# Interface replacements in a minibinder against a rubrerythrin domain protein

The target was a bacterial rubrerythrin diiron-binding domain-containing protein.

Target sequence: MNTAAGRPGGHAMSEAKKQEMIKAIKDAIMVEIKGQQLYHHAATQTTDPQAKAMFEMLARDEDDHVRILMVQYKSLMEDGAINLDDVHPAEVDHGSQGVISDDFKKSIKRGEFEMAIIGIGCDLENKAIAYYKKHAAKTEDPDLKQLFTWLVEWEDGHLAQLMELERIYQDAYWADQGFSPM

Starting binder sequence: RKYPENFEDMSREELLELLIELLRDFMSDDDDDDDEIEEEVEELYEMFRISPKDYKKFYIRQFIDILNN

Predicted structure:
């Protein structure tokens, strides 16, 4: 029978670290909600069917990130631990699986709205990547480090797709203007 | 702390108010001060104001799951 759980100094330090991890997860959830809302809004507003499909995929991936993070928030609150047993990275990482095909790239129509959304999305993805890299490096919890490392990889995939889409729209814009790019 | 679980028939405005209340409660469980939370709430309000009912319901369901338990 082990009754060592009553040591105040050890509990206080473990509780402080638990609260830091909870804060990091809560902030991560808010980051992902902002990205999800951006891409969902873009998907409902665009009239370009190919852009709509891409924004819907990005929004769906952000939904999955929120769900994973909310499960971890609950695990921290209830069990004091991150639990990655049910996290399956291959099922979440749809954005890096090549939504932008060569045929899709050729069918993209020029659009000022879509270019603006892509710019905002790239900024959000860069900030998310920086956030996850910082906290993956900082945390001493190996499971939280692994989770945030996966999130870096997942958001890197989103950034790469947004950057490729940006180039496609920029090329279409300049071709439509008959103009040398700046 | 007891949020309604039967929200399917709420109006667009009622869903927005409920979701913002849930988000405020979620954010207020950390050490952030009220001014910082209010800034976030204003940004979130504008983001969700134009969102479809289904997206509001999705987040409402998620936050109720973690805040009521």
């Amino acid at each position: 029978m082990n009754t060592a759980a009553g040591r105040p100094g050890g509990h206080a330090m473990s509780e402080a670290k638990k609260q830091e991890m909870i804060k990091a997860i809560k902030d991560a959830i808010m980051v992902e909600i902002k990205g999800q809302q951006l891409y969902h809004h873009a998907a409902t507003q665009t009239t370009d069917p190919q852009a709509k499909a891409m924004f819907e995929m990005l929004a769906r991936d952000e939904d999955d990130h929120v769900r994973i993070l909310m499960v971890q928030y609950k695990s921290l609150m209830e069990d004091g631990a991150i639990n990655l047993d049910d996290v399956h990275p291959a099922e979440v990482d749809h954005g890096s699986q090549g939504v932008i095909s060569d045929d899709f790239k050729k069918s993209i129509k020029r659009g000022e709205f879509e270019m603006a959304i892509i710019g905002i999305g790239c900024d959000l993805e860069n900030k998310a990547i920086a956030y996850y890299k910082k906290h993956a490096a900082k945390t001493e919890d190996p499971d939280l480090k692994q989770l945030f490392t996966w999130l870096v990889e997942w958001e890197d995939g989103h950034l790469a797709q947004l950057m490729e889409l940006e180039r496609i729209y920029q090329d279409a814009y300049w071709a439509d203007q008959g103009f040398s790019p700046m | 702390r007891k949020y309604p679980e039967n929200f399917e028939d709420m109006s667009r405005e009622e869903l927005l108010e409920l979701l913002i209340e849930l988000l405020r409660d979620f954010m207020s469980d950390d050490d952030d001060d009220d001014d910082e939370i209010e800034e976030e709430v204003e940004e979130l309000y504008e983001m969700f104001r134009i969102s479809p009912k289904d997206y509001k319901k999705f987040y409402i369901r998620q936050f109720i799951d973690i805040l009521n338990n």

All structures and effects on binding were computed rather than measured.

## The two ends of the interface

Candidate 1 carried p.Phe26Val + p.Glu43Gln + p.Leu44Glu. In the starting binder, the initial parent, Phe26 lay against target Lys26, Ile29, Met30 and Tyr73, Glu43 formed a salt bridge with target Lys34, and Leu44 touched target Met30. The predicted effect on binding was a large reduction. No reliable pose emerged, possibly because the replacements together shrank a hydrophobic anchor, removed an ion pair and put a charge beside methionine.

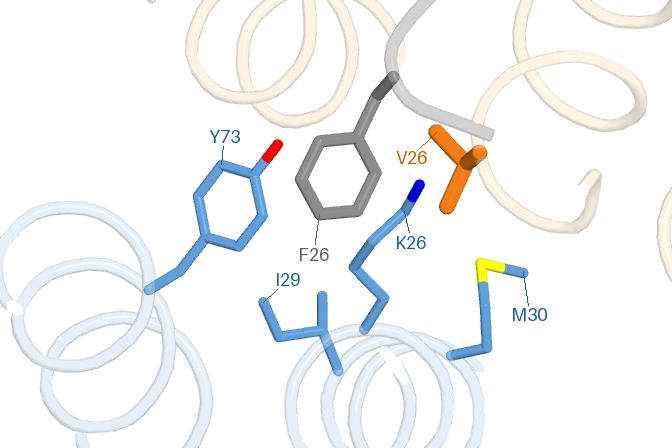
Binder p.Phe26Val, with the old side chain gray, the new one orange, and target Lys26, Ile29, Met30 and Tyr73 blue. Each close-up shows one of several predicted models, with close polar atoms joined by dashes; a bond that most other predictions lack is treated as absent in the text.

Candidate 2 carried p.Asp30Glu + p.Ile50Met + p.Gln62Val, at positions that touched target Lys23, His41 and Met70, respectively. In short, binding was likely much worse than the parent's. The binder could not be placed with confidence, leaving no contacts to explain the loss.

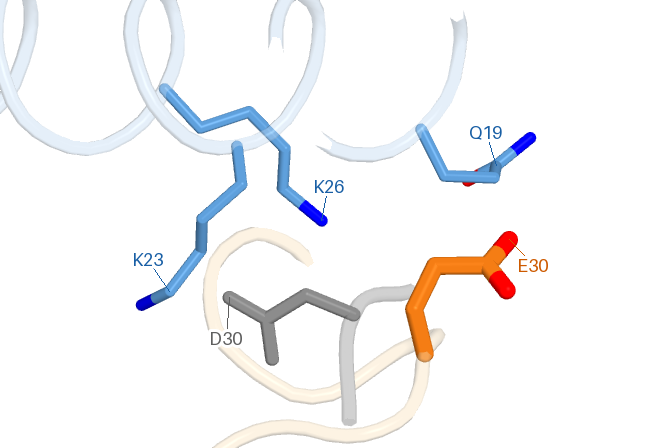
Binder p.Asp30Glu with target Gln19, Lys23 and Lys26.

Candidate 3 carried p.Ile50Val + p.Tyr55Gln + p.Asp65Phe. Binder Ile50 touched target His41, Tyr55 touched target Gln36 and hydrogen-bonded to target His40, and Asp65 paired with target Lys74. There was reason to expect stronger binding, and this candidate became the parent. Val50 made no lasting contact, Gln55 hydrogen-bonded to target Gln36 and Gln37 while touching His40, and Phe65 took over from binder Ile66 in resting on target Lys74. Pairing between amides and a ring against lysine's hydrocarbon stem may both have helped, although neither was tested alone.

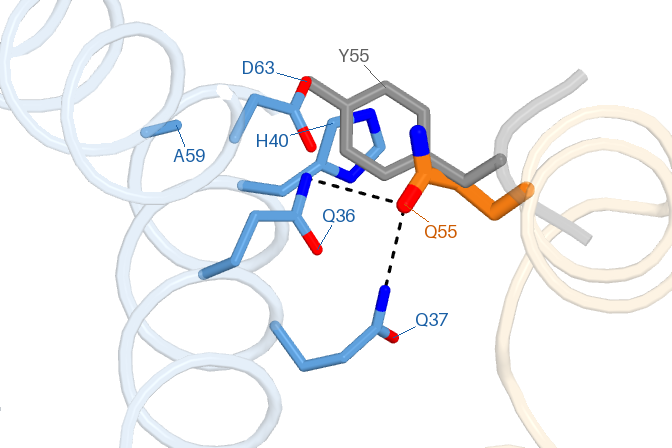
Binder p.Tyr55Gln with target Gln36, Gln37 and His40.

## The central helical face

Candidate 4 carried p.Glu43Arg + p.Met47Tyr. Binder Glu43 paired with target Lys34, and Met47 lay against target Lys34 and Gln37. Relative to the parent, predicted binding fell sharply. Arg43 found no steady partner, Tyr47 reached target Gln36, Gln37 and His40, and binder Glu40, Ser51 and Gln55 lost polar contacts. Repulsion from target Lys34 and the bulkier ring may have shifted the binder.

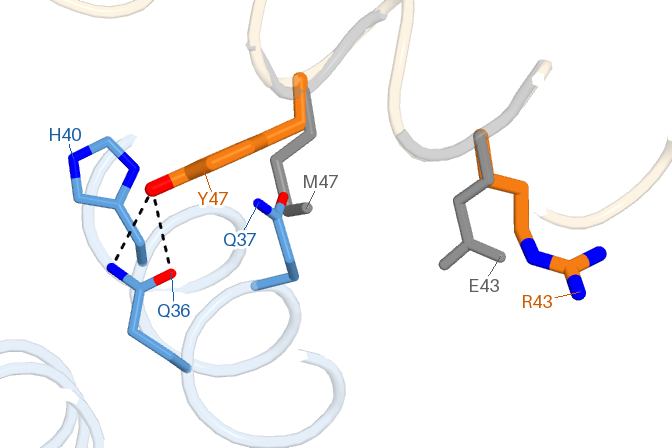
Binder p.Glu43Arg + p.Met47Tyr with target Gln36, Gln37 and His40, the parent superimposed on the candidate's pose.

Candidate 5 carried p.Phe26Arg + p.Phe63Val. Binder Phe26 sat among target Lys26, Ile29, Met30 and Tyr73, while Phe63 covered target Ile33 and Met70. The modelled effect was a large loss of binding, with no dependable pose. Removing both rings probably left this hydrophobic surface poorly covered.

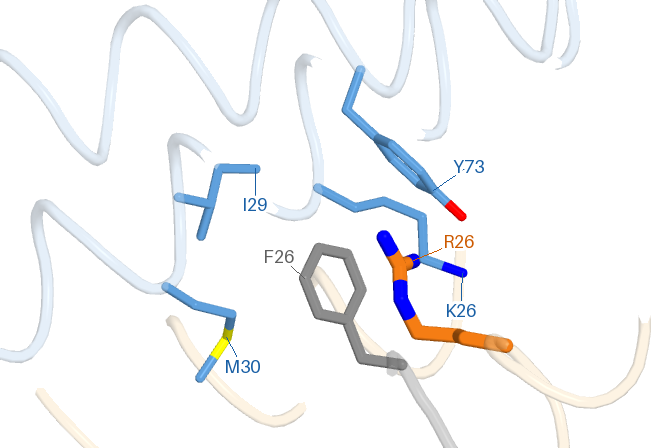
Binder p.Phe26Arg, superimposed on the parent's pose, with target Lys26, Ile29, Met30 and Tyr73.

Candidate 6 carried p.Met47Glu + p.Tyr59Gln. Binder Met47 touched target Lys34 and Gln37, and Tyr59 lay against target Ile33 and Gln36, hydrogen-bonding to the latter. In brief, much worse binding was likely. The pose was unresolved, but polar side chains plausibly substituted poorly for nonpolar packing.

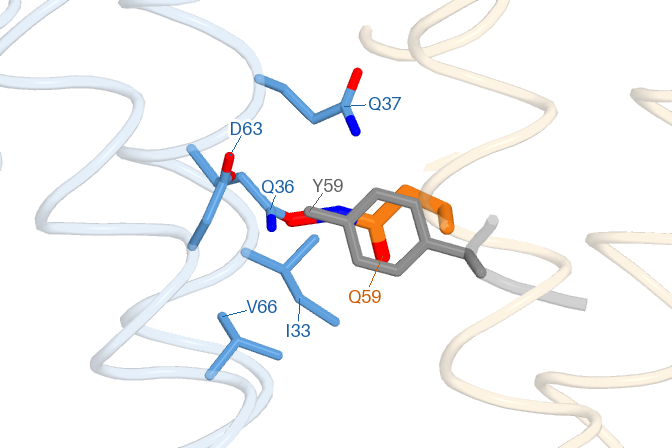
Binder p.Tyr59Gln with target Ile33, Gln36 and Gln37.

Candidate 7 carried p.Phe48Val + p.Phe65Trp. Binder Phe48 covered target Ile33 and Gln37, and Phe65 rested on target Lys74. Binding was expected to be weaker than the parent's. Trp65 engaged target Met70 and Lys74, but Val48 only grazed target Gln37. Binder Met47 and Tyr59 gained hydrogen bonds, whereas Gln55 lost its own and Tyr59 left target Ile33. Uncovering that isoleucine may have outweighed the gains.

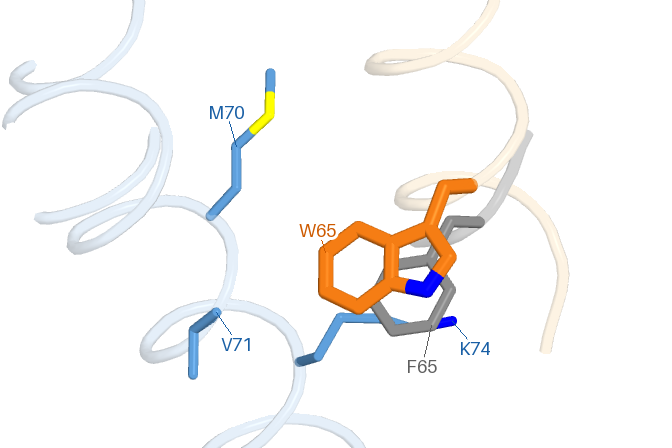
Binder p.Phe65Trp with target Met70, Val71 and Lys74.

Candidate 8 carried p.Met47Trp + p.Phe48His + p.Phe58His. Binder Met47 and Phe48 together covered target Ile33, Lys34 and Gln37, and Phe58 touched target Asp63. Against the parent, computed binding was far worse. No credible pose was found; crowding by tryptophan and the polarity of histidine were possible causes.

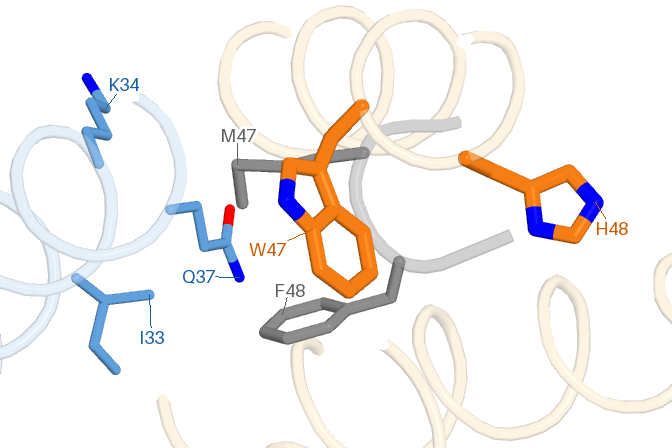
Binder p.Met47Trp + p.Phe48His with target Ile33, Lys34 and Gln37.

Candidate 9 carried p.Leu44Met + p.Gln55Phe. Binder Leu44 touched target Met30, and Gln55 hydrogen-bonded to target Gln36 and Gln37. The predicted effect was a steep reduction in binding, and placement was uncertain. Unlike glutamine or the original tyrosine, phenylalanine has no hydrogen-bonding group on its side chain, which may have mattered, although Met44 could also have contributed.

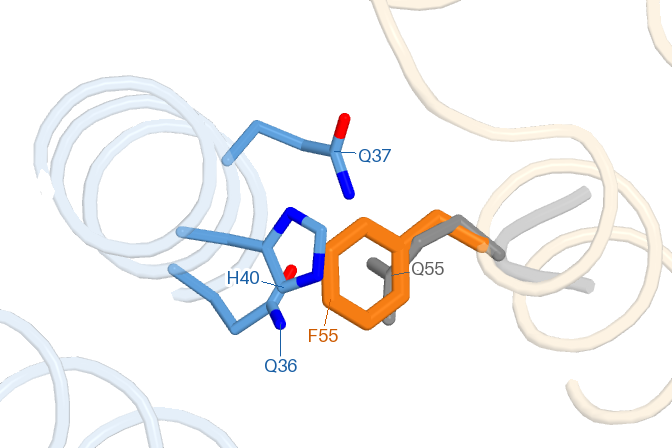
Binder p.Gln55Phe, superimposed on the parent's pose, with target Gln36, Gln37 and His40.

## The charged flank, the loops and helix 3

Candidate 10 carried p.Leu23Phe + p.Glu40Lys. Binder Leu23 touched target Met30, and Glu40 paired with target Lys34. In short, binding was likely unchanged, and the parent was kept. Phe23 still touched target Met30, while Lys40 paired with target Asp27 but approached target Lys23. The new salt bridge may have offset the lost one and the nearby like charge.

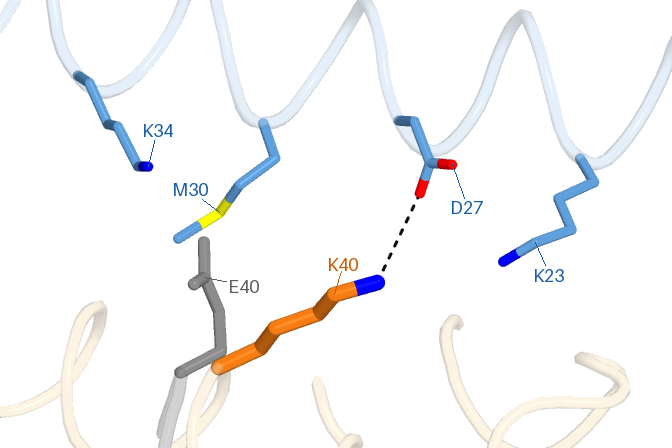
Binder p.Glu40Lys with target Lys23, Asp27, Met30 and Lys34.

Candidate 11 carried p.Pro52Asp + p.Tyr59Leu. Binder Pro52 touched target His40, and Tyr59 contacted target Ile33 and Gln36. There was reason to expect much stronger binding, and this candidate became the parent. Asp52 had no stable contact, and Leu59 retained only target Ile33. Binder Met47, Phe58 and Gln62 gained packing against target Leu38, Val66 and Arg67, respectively, although hydrogen bonds to target Gln37 were lost. A smaller but still hydrophobic residue may have let the helices settle closer, but its contribution could not be separated from that of Asp52.

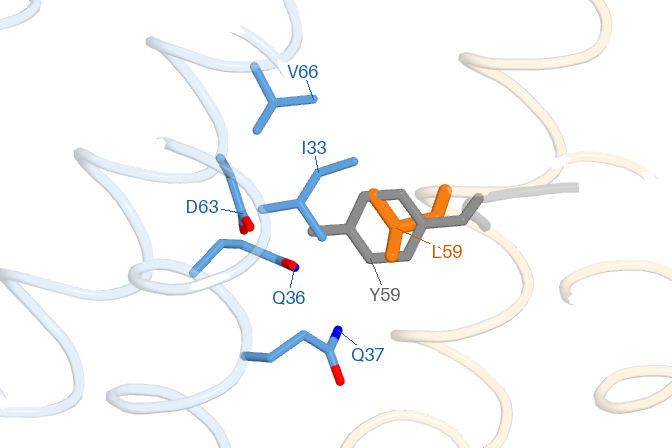
Binder p.Tyr59Leu with target Ile33, Gln36, Gln37 and Val66.

Candidate 12 carried p.Asp30Glu + p.Asn68Gln. Binder Asp30 paired with target Lys23 and Lys26 close to target Asp27, and Asn68 grazed target Lys74. Predicted binding was about equal to that of the parent, which was retained. Gln68 remained peripheral, and both Glu30 and binder Asp32 lacked the earlier salt bridges, suggesting that these added little. The result also hinted that p.Asp30Glu was not the main liability in candidate 2.

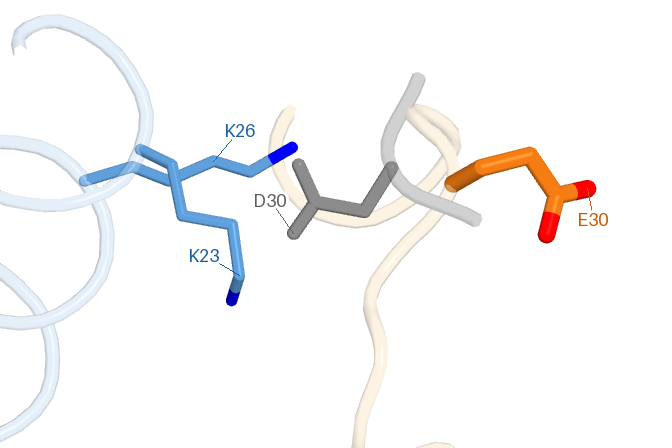
Binder p.Asp30Glu with target Lys23 and Lys26.

Candidate 13 carried p.Asp9Asn + p.Ser51Ala + p.Ile66Val. Binder Asp9 had no persistent target contact, Ser51 brushed target Gln37, and Ile66 lay against target Met70 and Tyr73. The computed effect on binding was neutral, and the parent stood. Contacts were essentially unchanged, with valine apparently large enough to preserve the packing.

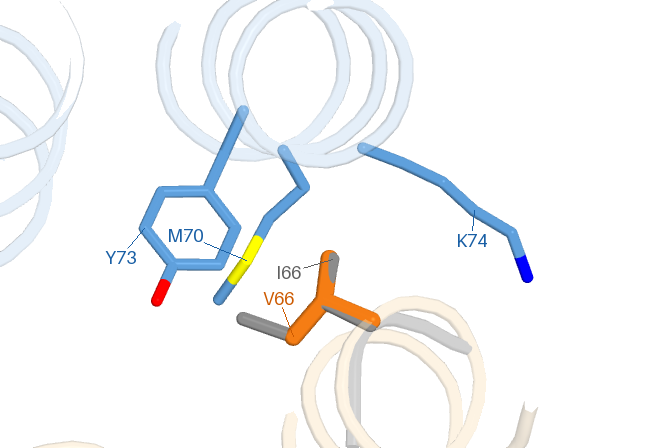
Binder p.Ile66Val with target Met70, Tyr73 and Lys74.

Candidate 14 carried p.Leu23Ile + p.Asp30Leu + p.Asn68Arg. Binder Leu23 touched target Met30, Asp30 paired with target Lys23 and Lys26, and Asn68 grazed target Lys74. In brief, binding was likely worse. Ile23 scarcely reached target Met30, Leu30 lay against target Ile22 and Lys26, and Arg68 stayed marginal. Binder Phe58 and Phe65 lost contact with target Val66 and Met70, respectively, so looser hydrophobic packing was a plausible cause.

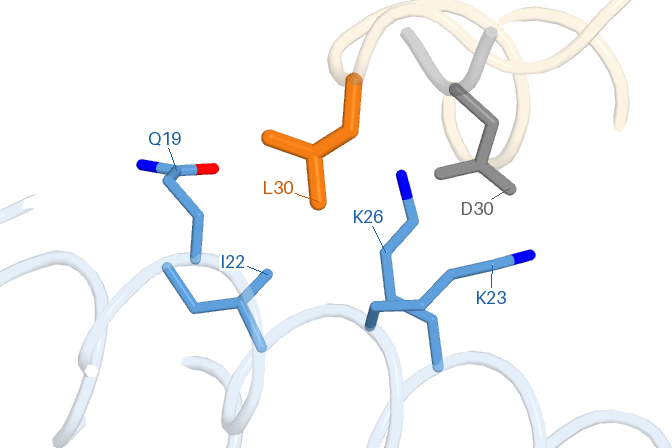
Binder p.Asp30Leu with target Ile22, Lys23 and Lys26.

Candidate 15 carried p.Ser51Ala + p.Asp52Gln + p.Leu59Asn. Binder Ser51 brushed target Gln37, Asp52 had no steady partner, and Leu59 rested on target Ile33. Binding was expected to be much weaker, and no trustworthy pose was obtained. Because Ala51 had been tolerated in candidate 13, a polar asparagine facing isoleucine was the likeliest cause, although an effect of Gln52 was not excluded.

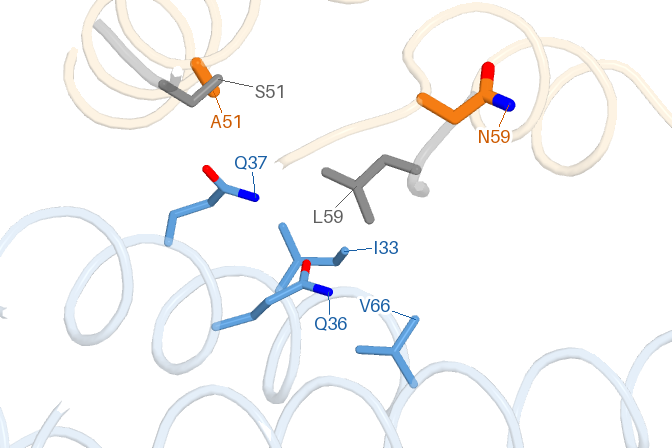
Binder p.Ser51Ala + p.Leu59Asn with target Ile33, Gln36, Gln37 and Val66.

## The whole interface

Candidate 11 was the best design overall, having accumulated p.Ile50Val + p.Pro52Asp + p.Tyr55Gln + p.Tyr59Leu + p.Asp65Phe. Its interface was modelled with confidence, and its predicted binding was far better than that of the starting binder.

Final binder sequence: RKYPENFEDMSREELLELLIELLRDFMSDDDDDDDEIEEEVEELYEMFRVSDKDQKKFLIRQFIFILNN

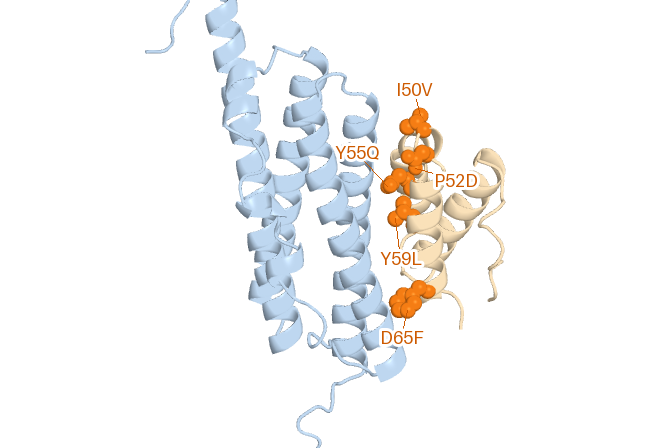
The final complex, with the target pale blue, the binder pale orange and side chains that differ from the start as orange spheres.

The predictions favored hydrophobic coverage of target Met30, Ile33, Met70 and Tyr73, although every positional preference was inferred from combined replacements. On the binder, this meant phenylalanine at 26, 48, 63 and 65, leucine at 44 and 59, leucine or phenylalanine at 23, and isoleucine or valine at 66. Around that core, they favored keeping Met47 and Phe58, a hydrogen-bonding Gln55 near target His40, and an acidic Glu43 facing target Lys34. The salt bridges of binder Asp30 and Asp32 appeared dispensable. The changes to avoid, by these predictions, were shrinking the core phenylalanines, placing polar amides at 59, putting bulky rings at 47, removing hydrogen-bonding ability at 55 and reversing the charge at 43.